Side-chain edits in a nanobody against a helix-turn-helix regulator

A binder at this site must cover exposed hydrophobic side chains while accommodating the charges and backbone groups around them, which are costly to bury without a partner. The target was a helix-turn-helix transcriptional regulator from Cellvibrionaceae, and the binder was a 124-residue nanobody. Nothing was measured at the bench: both the structures and the verdicts on the edits were computed.

Target sequence: MNFIERIKELCRLEDLSREDFAEMCGMRYTRINNVLNSRGHIRIDELEQIGNAFPEYKHWIVFGVELPEAGQISPMTKHESGNSH

Starting nanobody: QVQLQESGGGLVQAGGSLRLSCATSTHIPSDYAMAWFRQAPGKEREFVAVLLWALGLTDYANSVKNRFTISRDNAKNTVYLQMNSLKPEDTAVYYCAAGDYDPLERKDSDFDNWGQGTQVTVSS

Structure prediction before any mutation:
Amino acid sequence: MNFIERIKELCRLEDLSREDFAEMCGMRYTRINNVLNSRGHIRIDELEQIGNAFPEYKHWIVFGVELPEAGQISPMTKHESGNSH
Amino acid sequence: QVQLQESGGGLVQAGGSLRLSCATSTHIPSDYAMAWFRQAPGKEREFVAVLLWALGLTDYANSVKNRFTISRDNAKNTVYLQMNSLKPEDTAVYYCAAGDYDPLERKDSDFDNWGQGTQVTVSS
């Protein structure tokens, strides 16, 4: 699962439109839409904005893996059914 | 295109330390990931550590976590791998690799710039 696929999966599991996602990250919708449609590369300052909007997912967003010992999880882990949390 | 050169490999006794260096021929783009991979004889090349250059974010393979540290020196365009508490299973050729932020998947196929490798041998 690459970066774009991870952002799409995050939006699906968090029930966010692209507009909702852009607003949470402090980014323009047209910019998010261009990045998710492969019309330009994400910039480093934008990647930082996305990480700040989803602080518990930052490691997974960037690297595609969790780091549970540092409180870094994925939307899949957070929304796991059957978990008492 | 970034050219990479590793150094610092050698022979060390188990429990010892080495520091590998990866120097670049040119300035590293801010959206680059820098990584270390290793390959032991008869095995597939495996991920060791990654650093996202501009943000300084890092990650490690579970087998080296808390023993190895990837770091950078922006002034020298150099990435380091500090290897502590070395074990015989750490014996391998270590490669420095670079690619844009898309290689954040930690797979060798996602990196398109590679150094020549440096041998690390850990004796028991």

Residues were numbered sequentially along each chain, not by an antibody scheme. Initially, the binder's CDR2 loop lay across the target's helical residues Ile44, Leu47, Val62 and Phe63, with CDR1 touching Ile44 and CDR3 reaching Arg6, Ile42 and Phe63. Each round edited the best binder so far, called the template, and was compared with it.

Round 1 combined Asp31Trp, Leu52Ala, Leu57Lys and Leu104Asp, and the prediction, in short, was far worse. Leu57 in CDR2 and Leu104 in CDR3 had both covered target Val62 and Phe63, and both became charged. The variant could not be placed reliably on the target, and no single edit could be blamed.

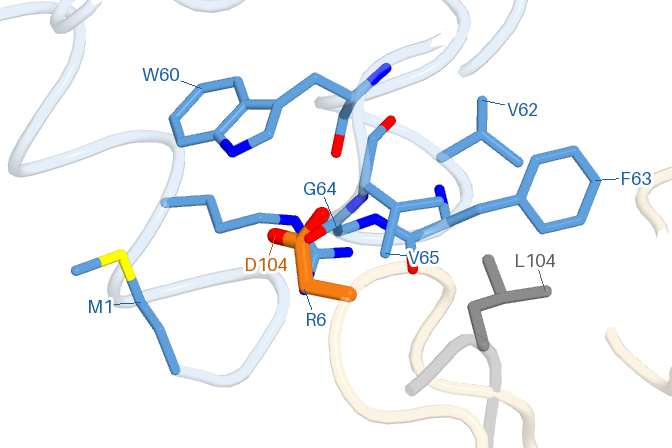
Leu104Asp overlaid on the template's pose, with the old side chain gray, the new one orange, and target residues including Arg6, Val62 and Phe63 blue. Only one of the repeated predictions is pictured each time, with dashes for its possible hydrogen bonds; the description keeps to bonds found in a majority of the models.

When round 2 introduced Ser30Asn, Ala54Gly, Leu57Val and Glu105Gln, binding was predicted to weaken greatly. The edits trimmed side chains resting on target Ile44, Val62 and Phe63, and neutralized the partner of target Arg6. Either loss may have mattered, but no dependable pose emerged.

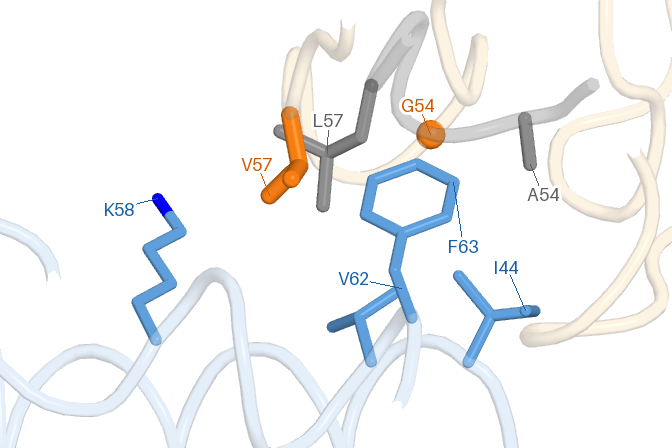
Leu57Val and Ala54Gly beside target Ile44, Lys58, Val62 and Phe63.

In round 3, the Asp31Glu, Ala54Val, Tyr101Asp and Glu105Phe variant had a looser modelled hold than the template. In CDR3, Tyr101 had hydrogen-bonded to the backbone of target Ile42, and Glu105 had paired with target Arg6. Phenylalanine cannot form that salt bridge, though the new contacts were uncertain.

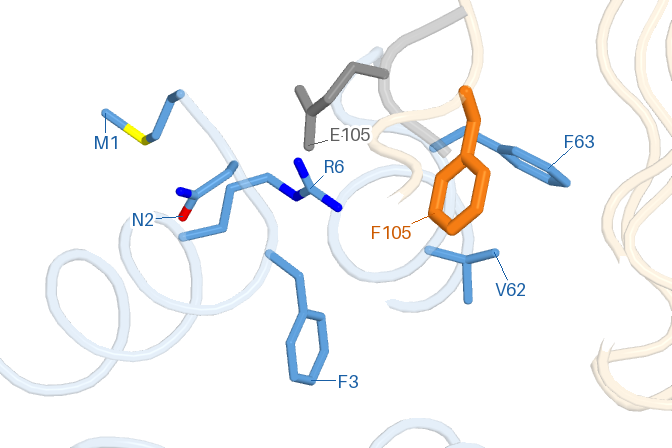
Glu105Phe overlaid on the template's pose near target Asn2, Phe3 and Arg6.

The round 4 binder, bearing Leu52Phe, Thr58Ser, Leu104Ile and Arg106Tyr, was predicted to engage less tightly than the template. All four original residues had touched target Val62 or Phe63, the first two only lightly. The new shapes may have fitted poorly there, but no clear pose was available to confirm this.

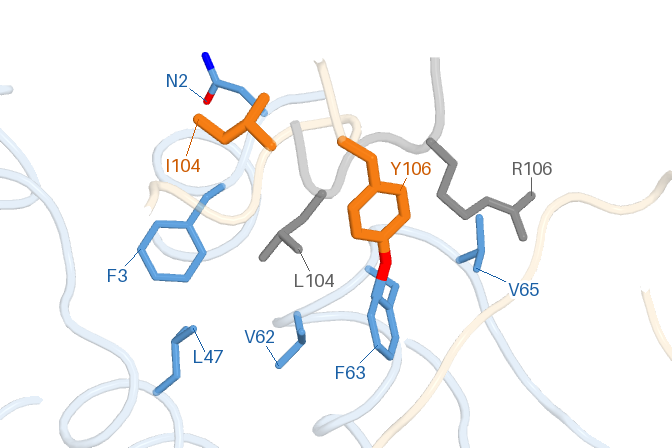
Leu104Ile and Arg106Tyr with target Val62, Phe63 and Val65.

Round 5 brought Leu52Pro, Leu55Ile, Leu57Val and Glu105Pro: computed binding fell sharply. Leu55 in CDR2 had nestled against target Ile44, Leu47 and Glu48. Prolines and beta-branched residues restrict the backbone and may have distorted the loops, which found no convincing placement.

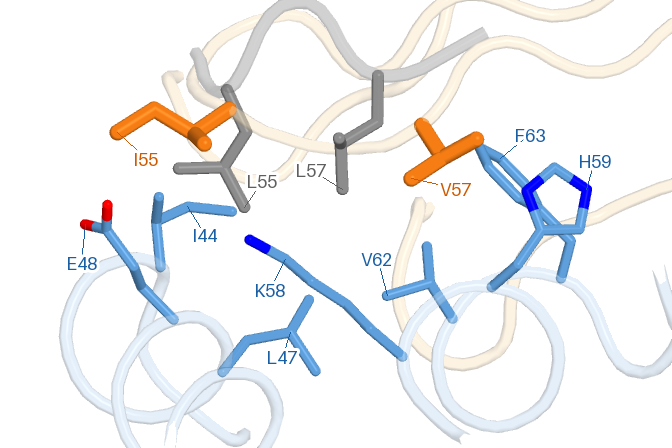
Leu55Ile and Leu57Val overlaid on the template's pose near target Ile44, Leu47 and Phe63.

Round 6 tested Glu105Leu alone, and the prediction was, in a word, worse. The glutamate had lain against target Asn2 and formed a salt bridge with Arg6, whereas the leucine variant had no well-defined pose. This template apparently depended on that charge pair to position CDR3.

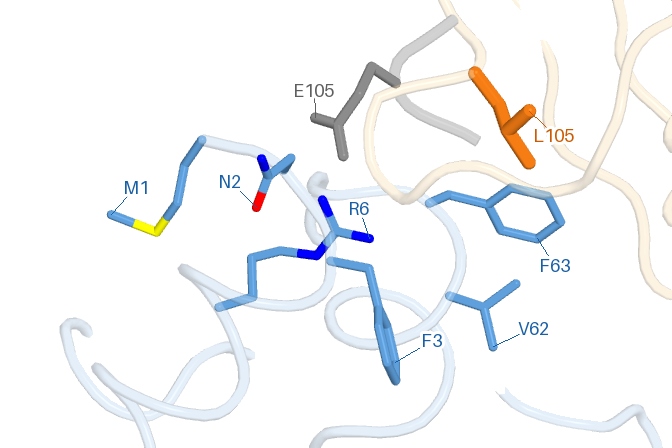
Glu105Leu overlaid on the template's pose near target Asn2, Arg6 and Phe63.

With Ser30Thr, Tyr101Asn, Asp102Arg and Arg106Leu introduced in round 7, binding was expected to stay about the same. Asn101 lay against target Arg43 and Ile44 instead of bonding to Ile42. Arg102 gained a hydrogen bond to target His41, while Leu106 lost target Val65 and only grazed Phe63. Gains and losses may have cancelled, and the template was retained.

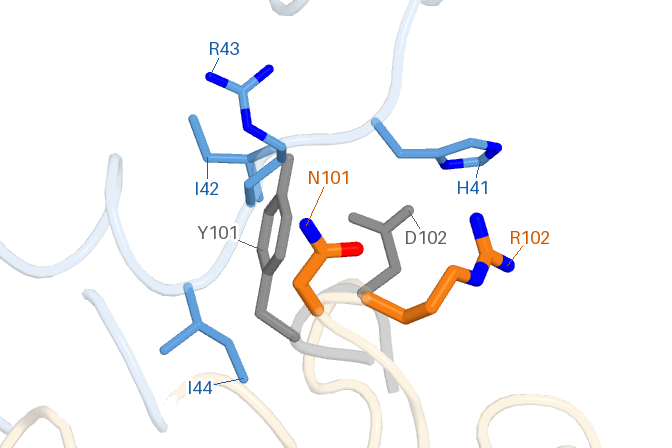
Tyr101Asn and Asp102Arg near target His41, Ile42, Arg43 and Ile44, with the template overlaid on the new pose.

In round 8, Ser30Pro, Leu57Val, Leu104Trp and Arg106Leu left the predicted hold far looser than the template's. Three side chains surrounding target Phe63 changed together, and the binder's position became uncertain. Disrupted packing around that ring was a plausible cause.

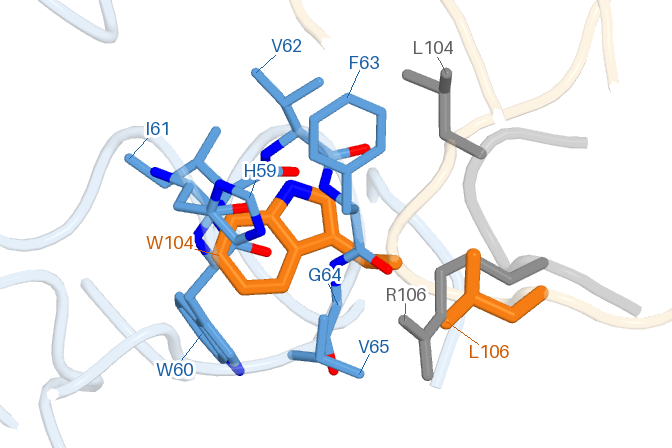
Leu104Trp and Arg106Leu overlaid on the template's pose near target Val62, Phe63 and Val65.

The round 9 binder, bearing only Tyr101Gln, was modelled to engage about as tightly as the template and was not adopted. Glutamine lost the bond to target Ile42 and merely brushed Ile44, while binder Thr58 gained a backbone hydrogen bond to target His59. The tyrosine therefore seemed dispensable.

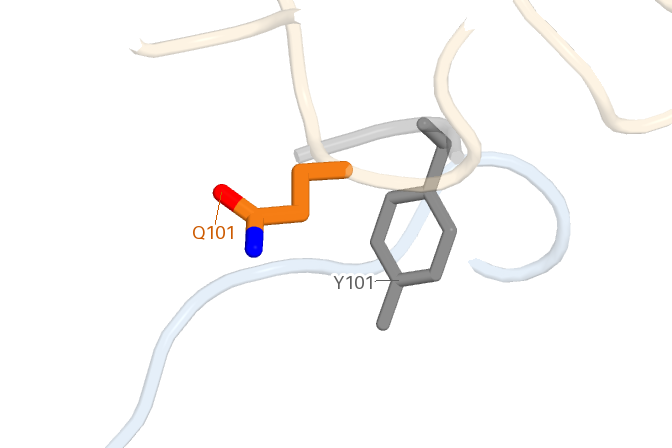
Tyr101Gln with the template overlaid on the new pose and no target residue near enough to draw.

Round 10 tried Leu57Trp: predicted binding dropped steeply. Leucine had fitted among target Lys58, Val62 and Phe63. No trustworthy pose was found with tryptophan, whose large ring probably exceeded the available room.

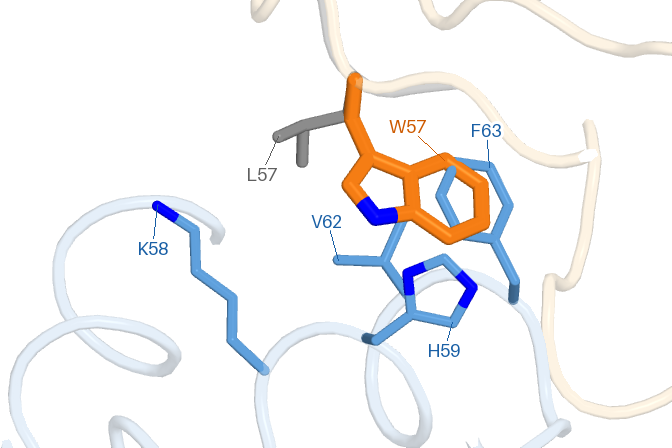
Leu57Trp overlaid on the template's pose near target Lys58, His59, Val62 and Phe63.

Round 11 isolated Leu104Asp, and the computed verdict was better. Where leucine had rested on target Val62 and Phe63, aspartate lay against target Asn2 and Phe3, hydrogen-bonded to the Phe3 backbone and formed a salt bridge with Arg6. A carboxylate suits the start of a helix, where backbone amides lack partners, and this probably explained the gain. An edit from the losing set of round 1 thus helped alone, and the variant became the template.

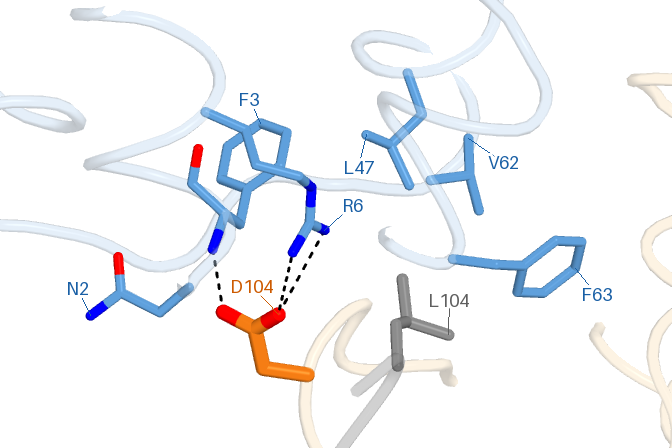
Leu104Asp with target Asn2, Phe3, Arg6, Val62 and Phe63.

When round 12 added Tyr32Lys, Leu55Phe, Leu57Tyr and Pro103Glu, binding was predicted to weaken greatly. The two leucines had covered the target from Leu47 across to Phe63, and binder Pro103 had rested on target Phe3 and Ile42. Aromatic crowding or a charge on that nonpolar patch could have been responsible, but the pose was too uncertain to tell.

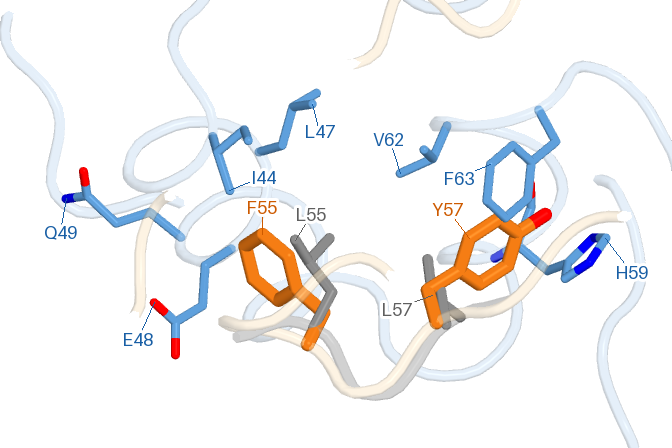
Leu55Phe and Leu57Tyr overlaid on the template's pose near target Leu47, Glu48, Val62 and Phe63.

In round 13, the Asp100His, Tyr101Ile, Pro103Arg and Glu105Leu variant had a far firmer predicted hold than the template, and replaced it. His100 met target His41 and Ile42, where aspartate had made no lasting contact. Ile101 covered target Ile42, Ile44 and Leu47, whereas tyrosine had most recently touched Ile44 and Phe63. Arg103 gave up proline's packing and only skimmed the target. The pose also shifted, drawing CDR2 onto target Ile44.

Leu105 now reached target Phe63, although the same edit had hurt in round 6. Once binder Asp104 had paired with target Arg6, Glu105 had no regular partner, which plausibly freed its position for a hydrophobic role. The credit nevertheless belonged to the four edits together.

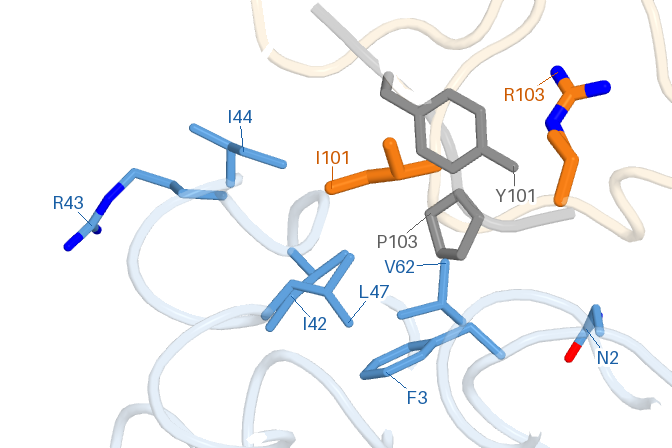
Tyr101Ile and Pro103Arg with target Phe3, Ile42, Ile44 and Leu47.

The round 14 binder, bearing Ser30Asp, Asp31Asn, Ala54Ile and Leu57Asp, was predicted to engage more tightly than the template, and all four edits were carried forward. Asp57 gave up target Val62 but kept Phe63 and formed a salt bridge with Lys58. Binder Leu52 moved onto target Val62 and Phe63, perhaps compensating for the lost leucine. In CDR1, Asn31 gained a hydrogen bond to the backbone of target Ile42, while Asp30 stayed peripheral. Ile54 presented a larger nonpolar side chain to target Ile44. The individual contributions were not separated.

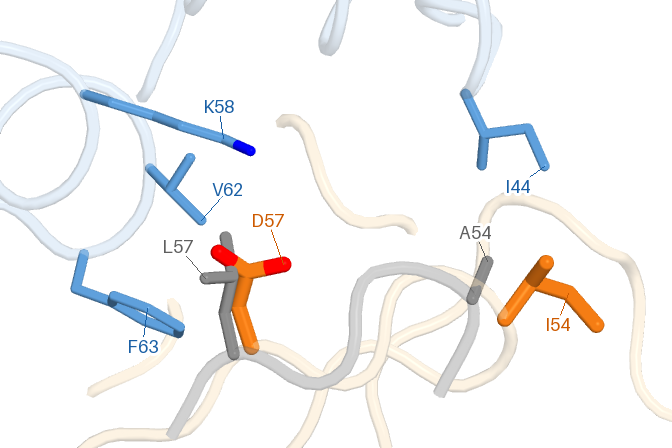
Leu57Asp and Ala54Ile with target Ile44, Lys58, Val62 and Phe63.

Round 15 brought Ile54Tyr, Leu55Ala, Asp102Ser and Arg103Met: modelled binding went down sharply. Tyr54 and Ala55 still touched target Ile44, but alanine no longer reached target Glu48. Asp102 had hydrogen-bonded to target His41 and the Ile42 backbone, and serine exchanged both bonds for a backbone bond to target Phe3. Position 103 remained marginal, so the losses at 55 and 102 seemed the likelier causes.

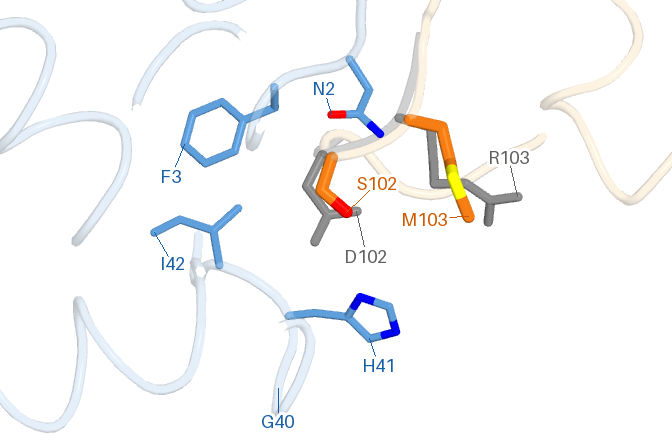
Asp102Ser and Arg103Met with target Phe3, His41 and Ile42.

For Asp102Pro, Arg103Leu, Asp104Glu and Leu105Ile in round 16, the prediction was far worse. Pro102 lost the aspartate's hydrogen bonds, Ile105 scarcely reached target Phe63, and binder Asn31 and His100 lost their bonds too. New backbone bonds to target Arg6 and Val62 apparently could not replace the network around target His41 and Ile42.

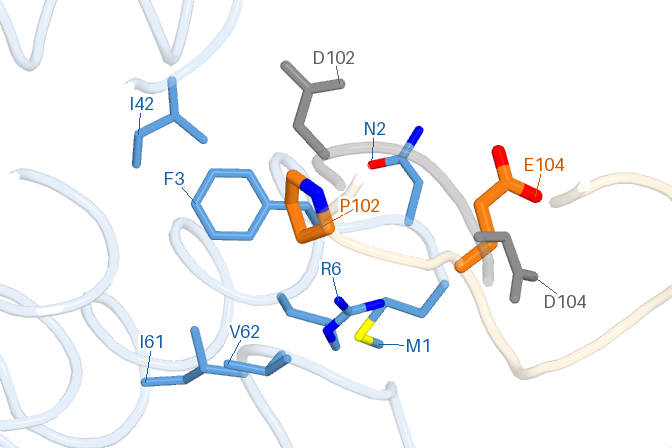
Asp102Pro and Asp104Glu with target Asn2, Phe3, Arg6 and Ile42.

When round 17 introduced Asp102Ser alone, binding was predicted to weaken. Serine kept a hydrogen bond to target His41 and gained a backbone bond to Phe3, but lost the bond to the Ile42 backbone and the packing against His41 and Ile42. The branched carboxylate seemed able to bridge two partners where a hydroxyl served one.

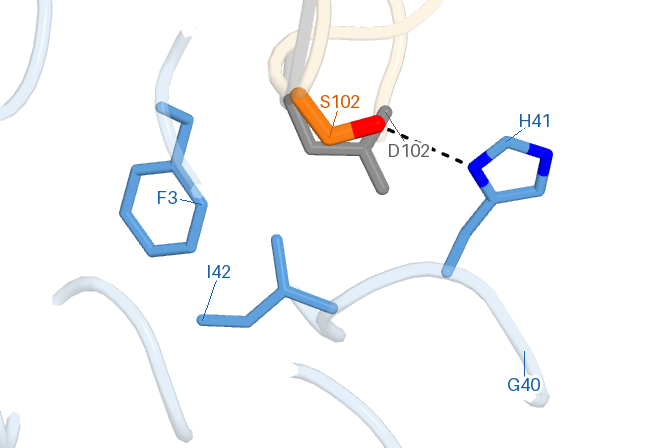
Asp102Ser with target Phe3, Gly40, His41 and Ile42.

In round 18, the Ile101Leu variant's computed hold was about as firm as the template's, and the template stayed. Both isomers rested against target Ile42 and Leu47, suggesting that aliphatic bulk mattered more here than the position of the branch.

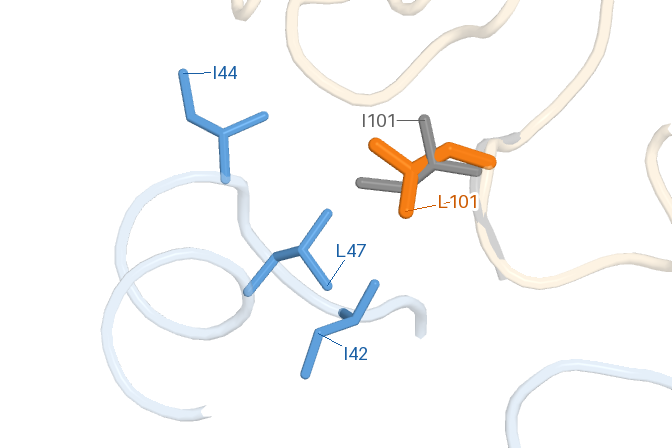
Ile101Leu with target Ile42, Ile44 and Leu47.

The best design overall came from round 14 and was predicted to bind far better than the start. It carried Ser30Asp, Asp31Asn, Ala54Ile, Leu57Asp, Asp100His, Tyr101Ile, Pro103Arg, Leu104Asp and Glu105Leu.

Final nanobody: QVQLQESGGGLVQAGGSLRLSCATSTHIPDNYAMAWFRQAPGKEREFVAVLLWILGDTDYANSVKNRFTISRDNAKNTVYLQMNSLKPEDTAVYYCAAGHIDRDLRKDSDFDNWGQGTQVTVSS

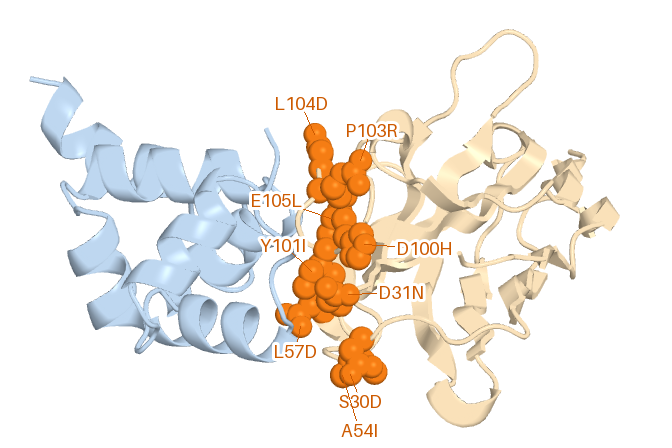
The final complex, with the target pale blue, the binder pale orange and the side chains that differ from the start as orange spheres.

Taken together, the predictions favored aliphatic side chains over the target's hydrophobic surface: binder Val50, Leu52 and Leu105 around target Phe63, binder Ile54 and Leu55 on target Ile44, and isoleucine or leucine at 101 against target Ile42 and Leu47. At the target's His41 and Ile42 loop they favored hydrogen-bonding partners, namely Asn31, His100 and Asp102, the last supported by a single edit. At the rim, binder Asp57, Asp59 and Lys65 paired with target Lys58, His59 and Glu69, respectively. Aspartate was also favored at 104, although in the final pose it retained only its contact with target Asn2.

The predictions disfavored tryptophan at 57, serine at 102, and removing the acid paired with target Arg6 before another was in place. Valine at 57, replacements of Leu55 and new prolines appeared only in losing combinations, which made them weaker warnings. The preferences at 57 and 105 appeared to depend on their surroundings, with an exchange between charged and hydrophobic side chains favored when another binder residue took over the former contact.